# A nanobody against methionine aminopeptidase

One glutamate in methionine aminopeptidase from *Saccharolobus solfataricus* sits among three other acidic residues, within reach of a nanobody's third binding loop, CDR3. The aminopeptidase is the target here, and the nanobody is the binder.

Target sequence: MTEDELNKLLLAGKIAAKARDEVSLDVKASAKVLDICEEVESIIIENKAFPSFPCNISINSEAAHYSPTINDEKRIPEGAVVKLDLGAHIDGFISDTAITISLDSRYQRLLDASKTALEAAITNFKAGLSIGEIGRVIEKVIRAQGYKPIRNLGGHLIRRYELHAGVFIPNVYERGLGVIQSDSVYAIEPFATDGGGEVVEGKSITIYSLKNPNIKGLSSRENELIDFIYTRFNYLPFSERWLKEFSTNVDELRNNIKNLVKKGALRGYPILIEIKKGVVSQFEHTVIVKGDSIIVSTKSL

Starting nanobody: QVQLVESGGGVVQPGRSLRLSCAASGFTFSYYDMGWYRQAPGKQRELVASISSSGGSTNYADSVKGRFTISRDNSKNTMYLQMNSLKPEDTAVYYCAAGRWYEWGLSYDYWGQGTQVTVSS

Predicted complex (target, then binder):
Amino acid sequence: MTEDELNKLLLAGKIAAKARDEVSLDVKASAKVLDICEEVESIIIENKAFPSFPCNISINSEAAHYSPTINDEKRIPEGAVVKLDLGAHIDGFISDTAITISLDSRYQRLLDASKTALEAAITNFKAGLSIGEIGRVIEKVIRAQGYKPIRNLGGHLIRRYELHAGVFIPNVYERGLGVIQSDSVYAIEPFATDGGGEVVEGKSITIYSLKNPNIKGLSSRENELIDFIYTRFNYLPFSERWLKEFSTNVDELRNNIKNLVKKGALRGYPILIEIKKGVVSQFEHTVIVKGDSIIVSTKSL
Amino acid sequence: QVQLVESGGGVVQPGRSLRLSCAASGFTFSYYDMGWYRQAPGKQRELVASISSSGGSTNYADSVKGRFTISRDNSKNTMYLQMNSLKPEDTAVYYCAAGRWYEWGLSYDYWGQGTQVTVSS
């Protein structure tokens, strides 16, 4: 990792932390989810970075992968437990962070479970440690609070223009996952729930990424859309909200995206829902492992 | 060492049934979502059915809904695919796979070697 790469990672982290901390104050009952996520994305762009993925705003039993659609009218319910998940990048050097806000004080212990688990995981995070031991730390803290970790969802290795670079950081103890590497970037994201401790796919898909730009048999318009996506987002996830410049006809745009997913050019990310509809809390930081040191790039300023 | 071993493939006539099994070892089976994929000659590998880590949720490709049933027994580290009313179009190599959700997608990290299913008169 060069000094320049490290500086970009640190700056992307500061910008994501700024957006997270400022916009979380606007998470209130009746607020439109679209307004919240556009504010996150605007702060990132105004600070000379790009969103590394669409702002996620996941409510109650929704664990991940909802981003507002074009003209989205969804509003935050009374007493909601809201996961705000966002990230920034500079030249593909990524930050990824999340916070949970509860509008119902009865969920504070649930929030504390995932937040304390994140703090404990970071305290123990070092090069050479078994990755499964991080899962043990997370699992122990969450279960001690009377909740369940989500066992089939977890954090990940990050590389340039790659949000998930093939290494899983579990929320439960597991052997055989290898060791934490120096000169590496990881997202650590404990998920706690009062439900069954498992996520399943929901039906809504609002987030996509480029999977294979070389699919044969595409129309001229479909190839133009792929070229637009690659030029703007590379392989990073995107929202239909970011494609308005390509097409002002929303129904046509959605049909093109749907066809490209079906043909294997794009990947869709279905919303993830807790299997028993339990409430989910998530906290997430991006950490940089450099030598014997850990740097939390997304820590509050 | 992680292993996924498929069994139960073979040659059958249209309209008949087969039951595939996938025996898993070397990892904590109950932590993983499981799937059956198939690949016909000259075609891309496609998802046939998937089942959540507890068995509480299943998904099916449209082409097999109502005919195929996926299940798992976490006490035996085994996943199953019951295939009824088989058609020549179901002819393929069937693979079992194990995966988990990281924030940015389901990743099937472990794959079996496959078992051949041939449906012909």

Numbering runs sequentially along each chain, not by an antibody scheme. The glutamate is target Glu189, and its companions are Asp85, Asp96 and Glu284. All structures are computed, and every verdict on binding comes from a predicted score for the interface, not a measurement. Each trial makes replacements in the working design, the best so far, and is compared with it.

## The aromatic residues of CDR3

Trial 1 makes W101Y and W104Y, and scores slightly above the start. Binder Tyr101 keeps the tryptophan's packing and its backbone hydrogen bonds to target Asn152 and Gly154, and adds a hydrogen bond to Glu201. Binder Tyr104 occupies the same pocket as before, lined by target Phe53, His65, Leu163, Ile207, Pro237 and Tyr269, while also touching His164 and hydrogen bonding to Asn56. A ring with a polar tip may suit both places, though neither replacement is tested alone. Both carry forward.

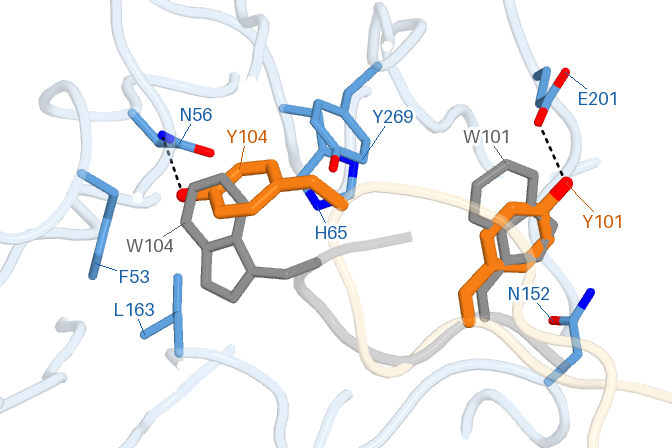
W101Y and W104Y near target Phe53, Asn56, Asn152 and Glu201, with old side chains gray, new ones orange and target residues blue. These views use one predicted model apiece and draw its polar contacts as dashes; the description keeps to bonds found in a majority of the models.

Trial 2, Y104W with S107Q, is probably inferior by the score. Binder Gln107 reaches target His164, where serine had no steady contact, but Trp104 gives up its own contact with that histidine and the hydrogen bond to target Asn56.

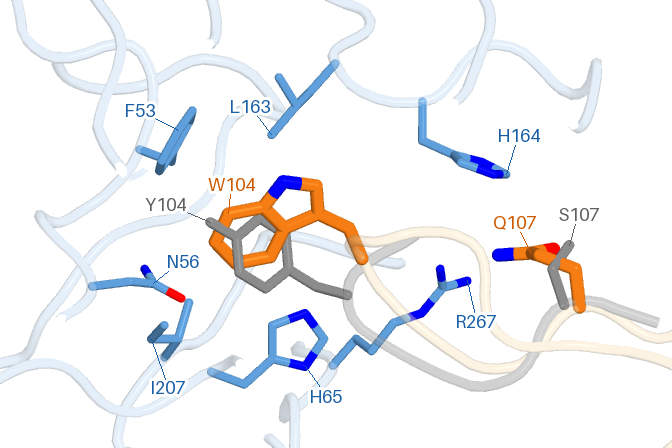
Y104W and S107Q with target Phe53, Asn56, His164 and Arg267.

In trial 3, G56D and Y104W leave predicted affinity slightly lower. In CDR2, binder Gly56 only grazes target Ile275, whereas aspartate forms a salt bridge with Lys276. That gain may be too small to offset the same losses at position 104.

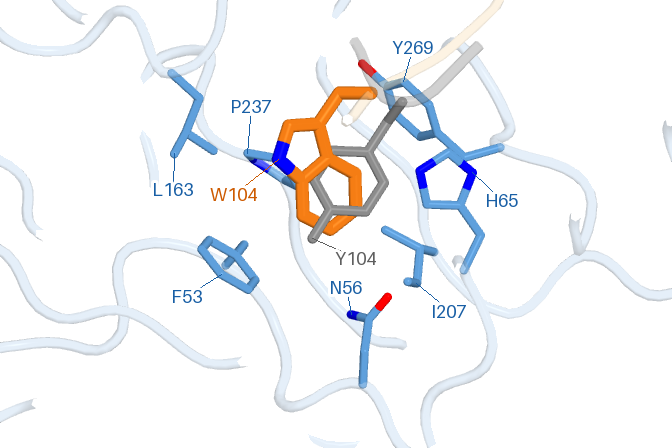
Y104W among target Phe53, Asn56, Ile207 and Tyr269.

Trial 4 pairs Y104W with Y110V and scores below the working design. Binder Trp104 now packs against target Asn56 and His164, but lacks tyrosine's hydrogen bond. At the end of CDR3, the shorter valine loses faint contacts with target Gly176 and Leu177. Either change could contribute.

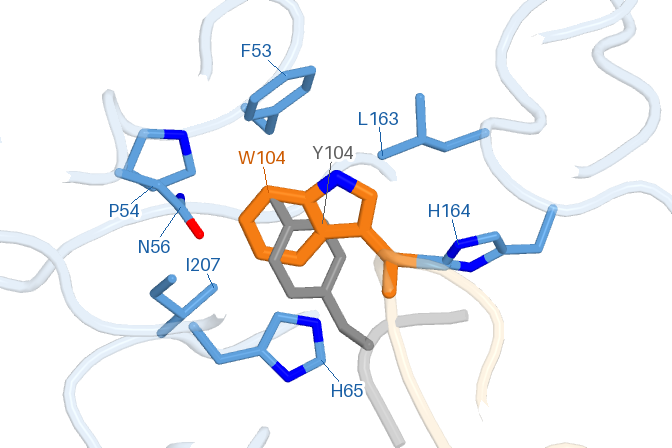
Y104W beside target Phe53, Pro54, Asn56 and His164.

With S50T and Y104W, trial 5 is slightly inferior by the score. Binder position 50, in CDR2, has no lasting target contact as serine or threonine. Binder Trp104 gains a hydrogen bond from its backbone to target His164, but the bond to Asn56 again disappears.

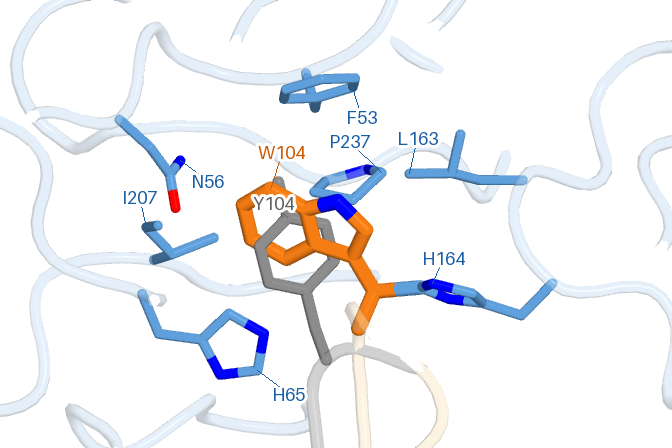
Y104W with target Asn56, His65, Leu163 and His164.

## The acidic cluster and its surroundings

Trial 6 combines E103H and Y104W, and predicted affinity is slightly lower. In the working design, binder Glu103 only rests against target His164. Histidine reaches the acidic cluster and hydrogen bonds to target Asp85 and Glu189. Often uncharged, it may gain too little there to cover the contacts lost with binder Tyr104.

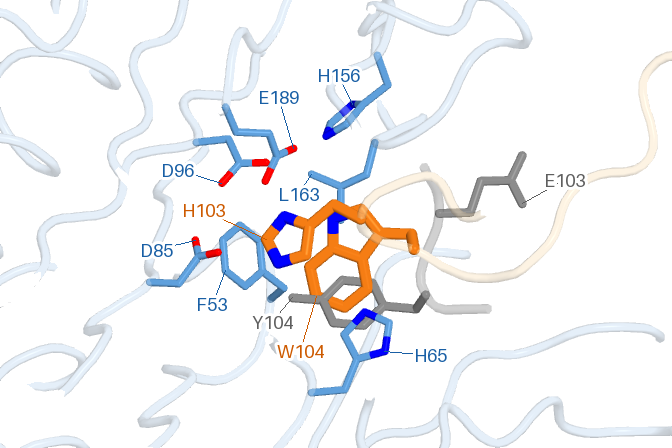
E103H and Y104W with target Phe53, Asp85, His156 and Glu189.

Trial 7 makes E103K, Y104W and S107E, and scores above the working design. Binder Lys103 forms salt bridges with target Asp85, Asp96 and Glu284, and packs against Glu189. Its long side chain carries a positive charge in among the carboxylates. Binder Glu107, unlike serine, touches target His164 and forms a salt bridge with Arg267. These pairings plausibly outweigh the hydrogen bond lost at position 104, although their separate shares are unknown. All three replacements enter the working design.

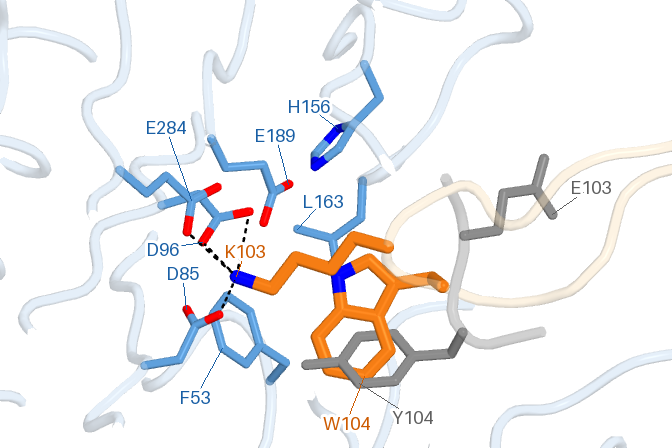
E103K and Y104W with target Phe53, Asp85, Asp96, Glu189 and Glu284.

For trial 8, K103D with E107S, predicted affinity is lower. Binder Asp103 gains a backbone hydrogen bond with target Gly154, but trades lysine's salt bridges for likely repulsion from all four acids. Binder Ser107 lets go of target His164 and Arg267.

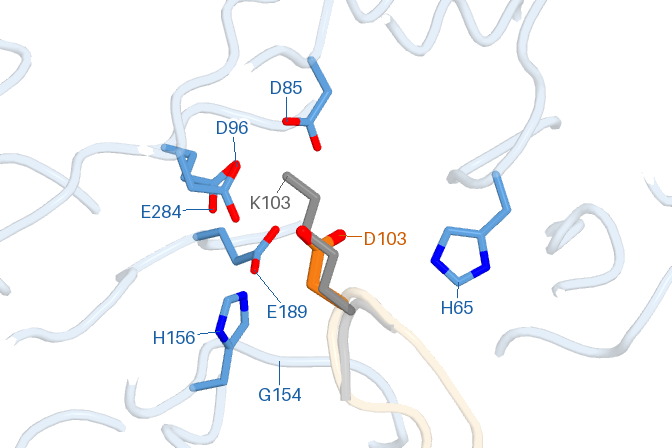
K103D near target Asp85, Asp96, Gly154, Glu189 and Glu284.

Trial 9 brings S30N, K103E and E107S, and is inferior by the score. In CDR1, binder position 30 bonds to target Arg151 through its backbone with either side chain. The likelier costs are the negative charge of binder Glu103 inside the cluster and the contacts lost at 107.

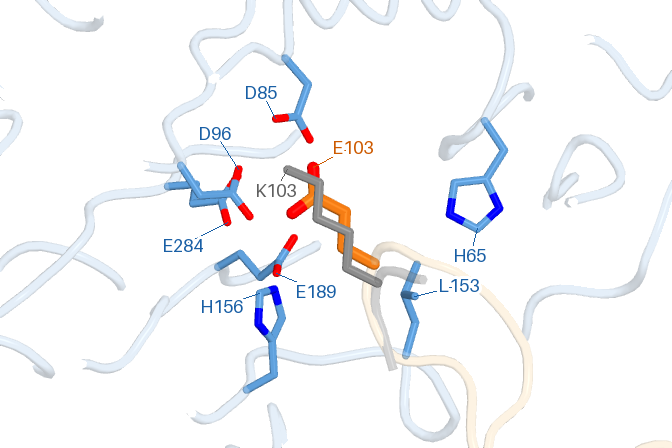
K103E with target His65, Asp85, Asp96, Glu189 and Glu284.

Trial 10, with K103E, L106V and E107S, scores far below the working design. Binder Glu103 hydrogen bonds to target His156 but still faces like charges. Target Arg267 now loses two partners, the side chain of binder Glu107 and the backbone of binder Leu106, which may deepen the fall.

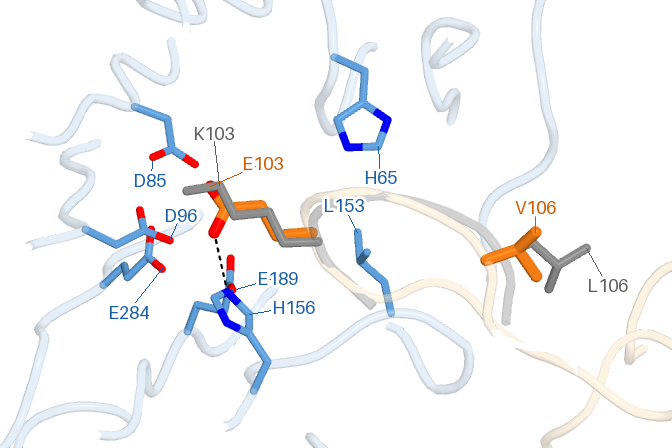
K103E and L106V with target Asp85, Asp96, His156 and Glu189.

Trial 11 makes S54T, K103E and E107S, and predicted affinity is far lower. The salt bridges at binder positions 103 and 107 vanish, and glutamate again sits among acids. In CDR2, Thr54 keeps both of serine's hydrogen bonds to target Glu198 and adds packing, so the contacts do not explain why the drop is so large.

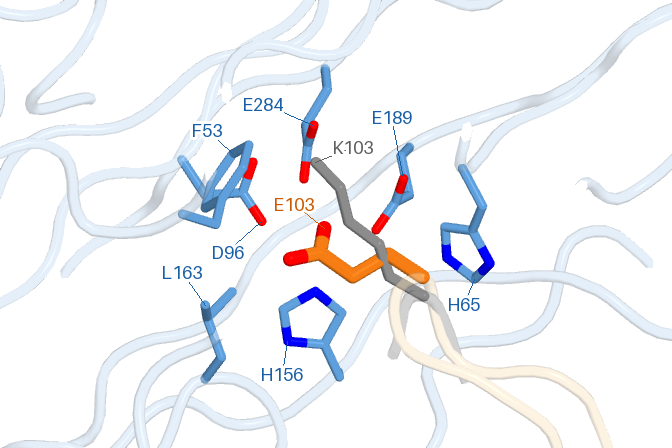
K103E beside target Asp96, His156, Glu189 and Glu284.

The replacements K103E, E107S and Y110H put trial 12 below the working design in score. Neither tyrosine nor histidine at binder position 110 holds a target contact here, while Glu103 meets like charges and Ser107 is disengaged. Trials 8 to 12 argue against an acid at 103, but each includes E107S, so those two effects remain entangled.

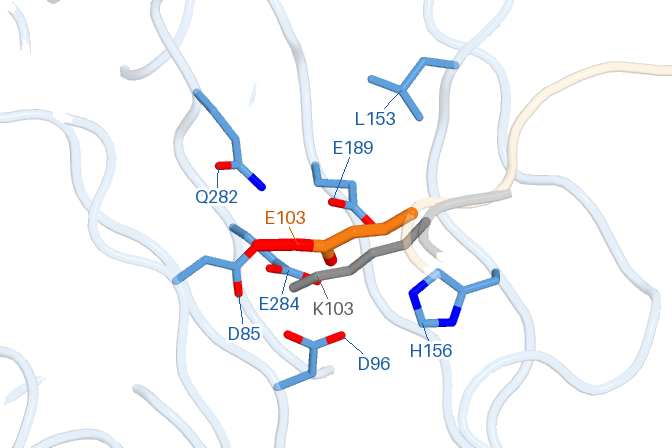
K103E among target Asp85, Asp96, Glu189 and Glu284.

## The hydrophobic pocket and the flanking loops

Trial 13 combines S53G, W104F and E107T, and is superior by the score. Binder Phe104 keeps all of tryptophan's pocket contacts and adds target Asn56. In CDR2, binder Gly53 gives up serine's hydrogen bonds to target Arg151 and Glu198. Binder Thr107 stays against target His164 without the salt bridge to Arg267. With polar contacts lost, a better fit of the smaller ring is one possible explanation, but no replacement is isolated. All three are kept.

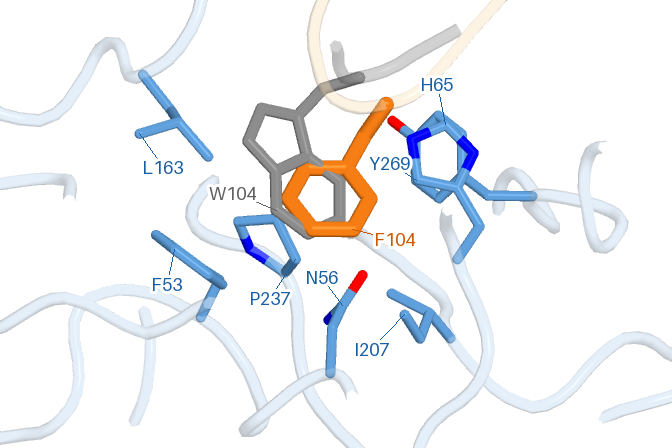
W104F among target Phe53, Asn56, His65, Leu163 and Tyr269.

Trial 14 makes Y31W alone, and predicted affinity is lower. This CDR1 tyrosine lies against target Arg151 and Val172. Tryptophan keeps both and adds target Tyr173, so the contacts do not account for the decline. Touching more of the target is no guarantee of a higher score.

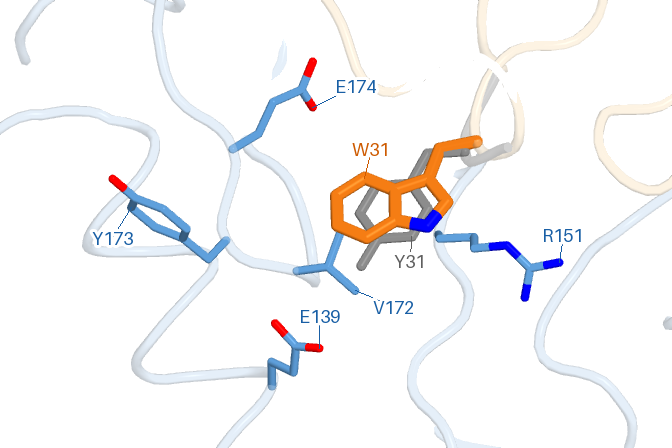
Y31W beside target Arg151, Val172 and Tyr173.

With S57Y and T107F, trial 15 scores above the working design. Binder Tyr57, in CDR2, retains serine's contact with target Val200 and is long enough to hydrogen bond to the backbone of Glu201. Binder Phe107 meets target His164 as threonine did, perhaps offering the histidine ring a broader surface. Either or both may help, and both carry forward.

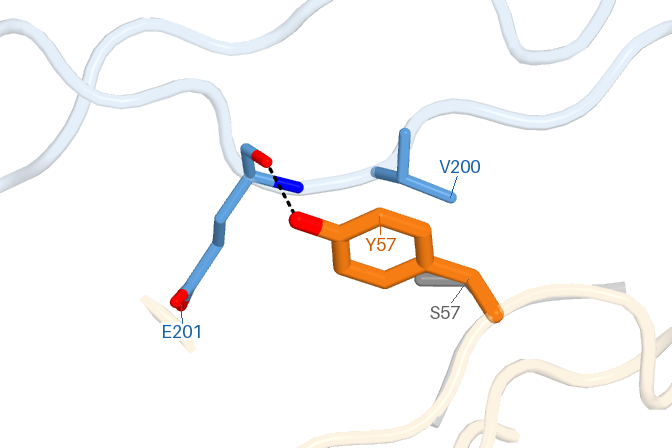
S57Y with target Val200 and Glu201.

## The middle of CDR3 and the neighboring loops

In trial 16, K103N is inferior by the score. Binder Asn103 hydrogen bonds to target Asp96 and His156, whereas lysine in the working design forms salt bridges with all four acids. This single replacement isolates the position, and suggests that a short, neutral side chain cannot match lysine's reach and charge.

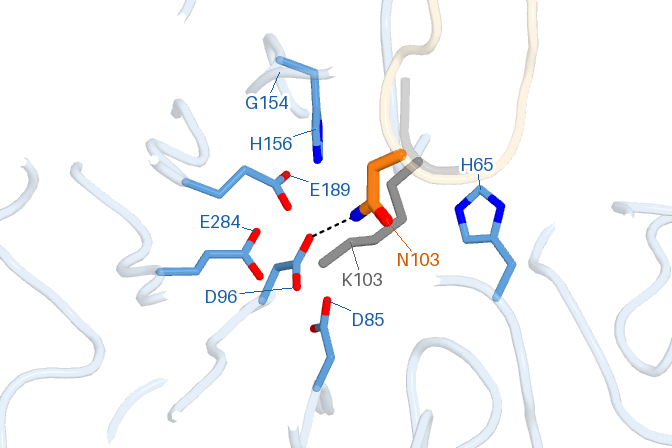
K103N with target Asp85, Asp96, His156, Glu189 and Glu284.

Trial 17, Y102H, scores below the working design. Binder Tyr102 lies against target His164 and Phe168, but the smaller histidine keeps only His164. Binder Tyr101 also loses its backbone bond to target Gly154, and binder Lys103 loses some packing, so tyrosine at 102 may help seat the loop.

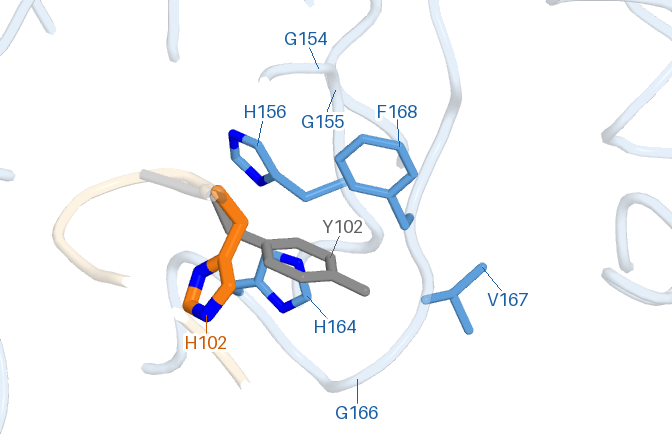
Y102H near target Gly154, His164 and Phe168.

Trial 18 makes D33N, Y57S and F107S, and predicted affinity is lower. In CDR1, binder Asn33 keeps aspartate's hydrogen bond to target Asn152 and removes a like charge near Glu198. The two serines, however, forfeit the bond to target Glu201 and the packing against His164. Those losses may mask any benefit from the asparagine.

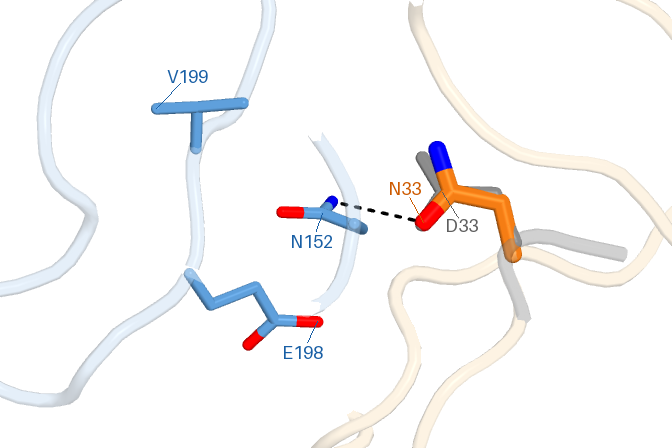
D33N beside target Asn152, Glu198 and Val199.

## The whole interface

The best design is that of trial 15, which differs from the start by S53G, S57Y, W101Y, E103K, W104F and S107F. It scores far above the start, and its interface is predicted with confidence.

Final sequence: QVQLVESGGGVVQPGRSLRLSCAASGFTFSYYDMGWYRQAPGKQRELVASISGSGGYTNYADSVKGRFTISRDNSKNTMYLQMNSLKPEDTAVYYCAAGRYYKFGLFYDYWGQGTQVTVSS

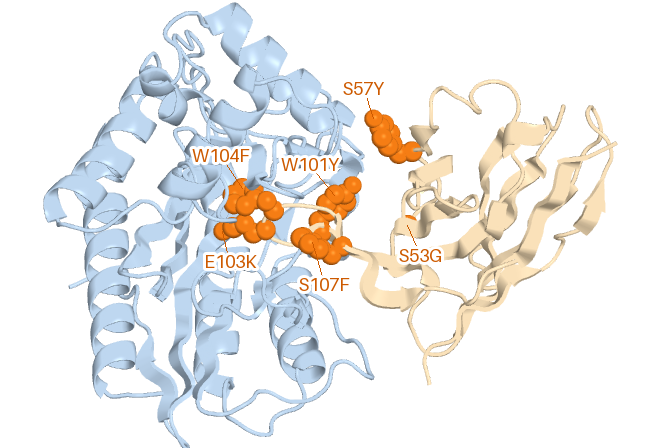
The final complex, with the target pale blue, the binder pale orange and side chains that differ from the start as orange spheres.

The predictions favor a long, positive side chain at binder position 103, where lysine pairs with target Asp85, Asp96, Glu189 and Glu284. Around it they favor aromatic rings: Tyr101 bonded to the target backbone at Asn152 and Gly154, Tyr102 against target His164 and Phe168, and Phe104 in the pocket by target Phe53. Tyrosine and phenylalanine at 104 each appear in a gain over tryptophan, though always alongside other replacements. Binder Tyr57 and Phe107 are favored as a pair. Hydrogen bonds from binder Tyr32, Asp33 and Ser54, and the salt bridge from binder Arg100 to target Glu174, complete the modelled interface, but their individual worth is untested.

The predictions disfavor asparagine at binder position 103, histidine at 102 and tryptophan at 31, each tried alone. They also count against an acid at 103 combined with serine at 107, a pairing that puts negative charge into the target's acidic cluster and leaves position 107 with little or no contact.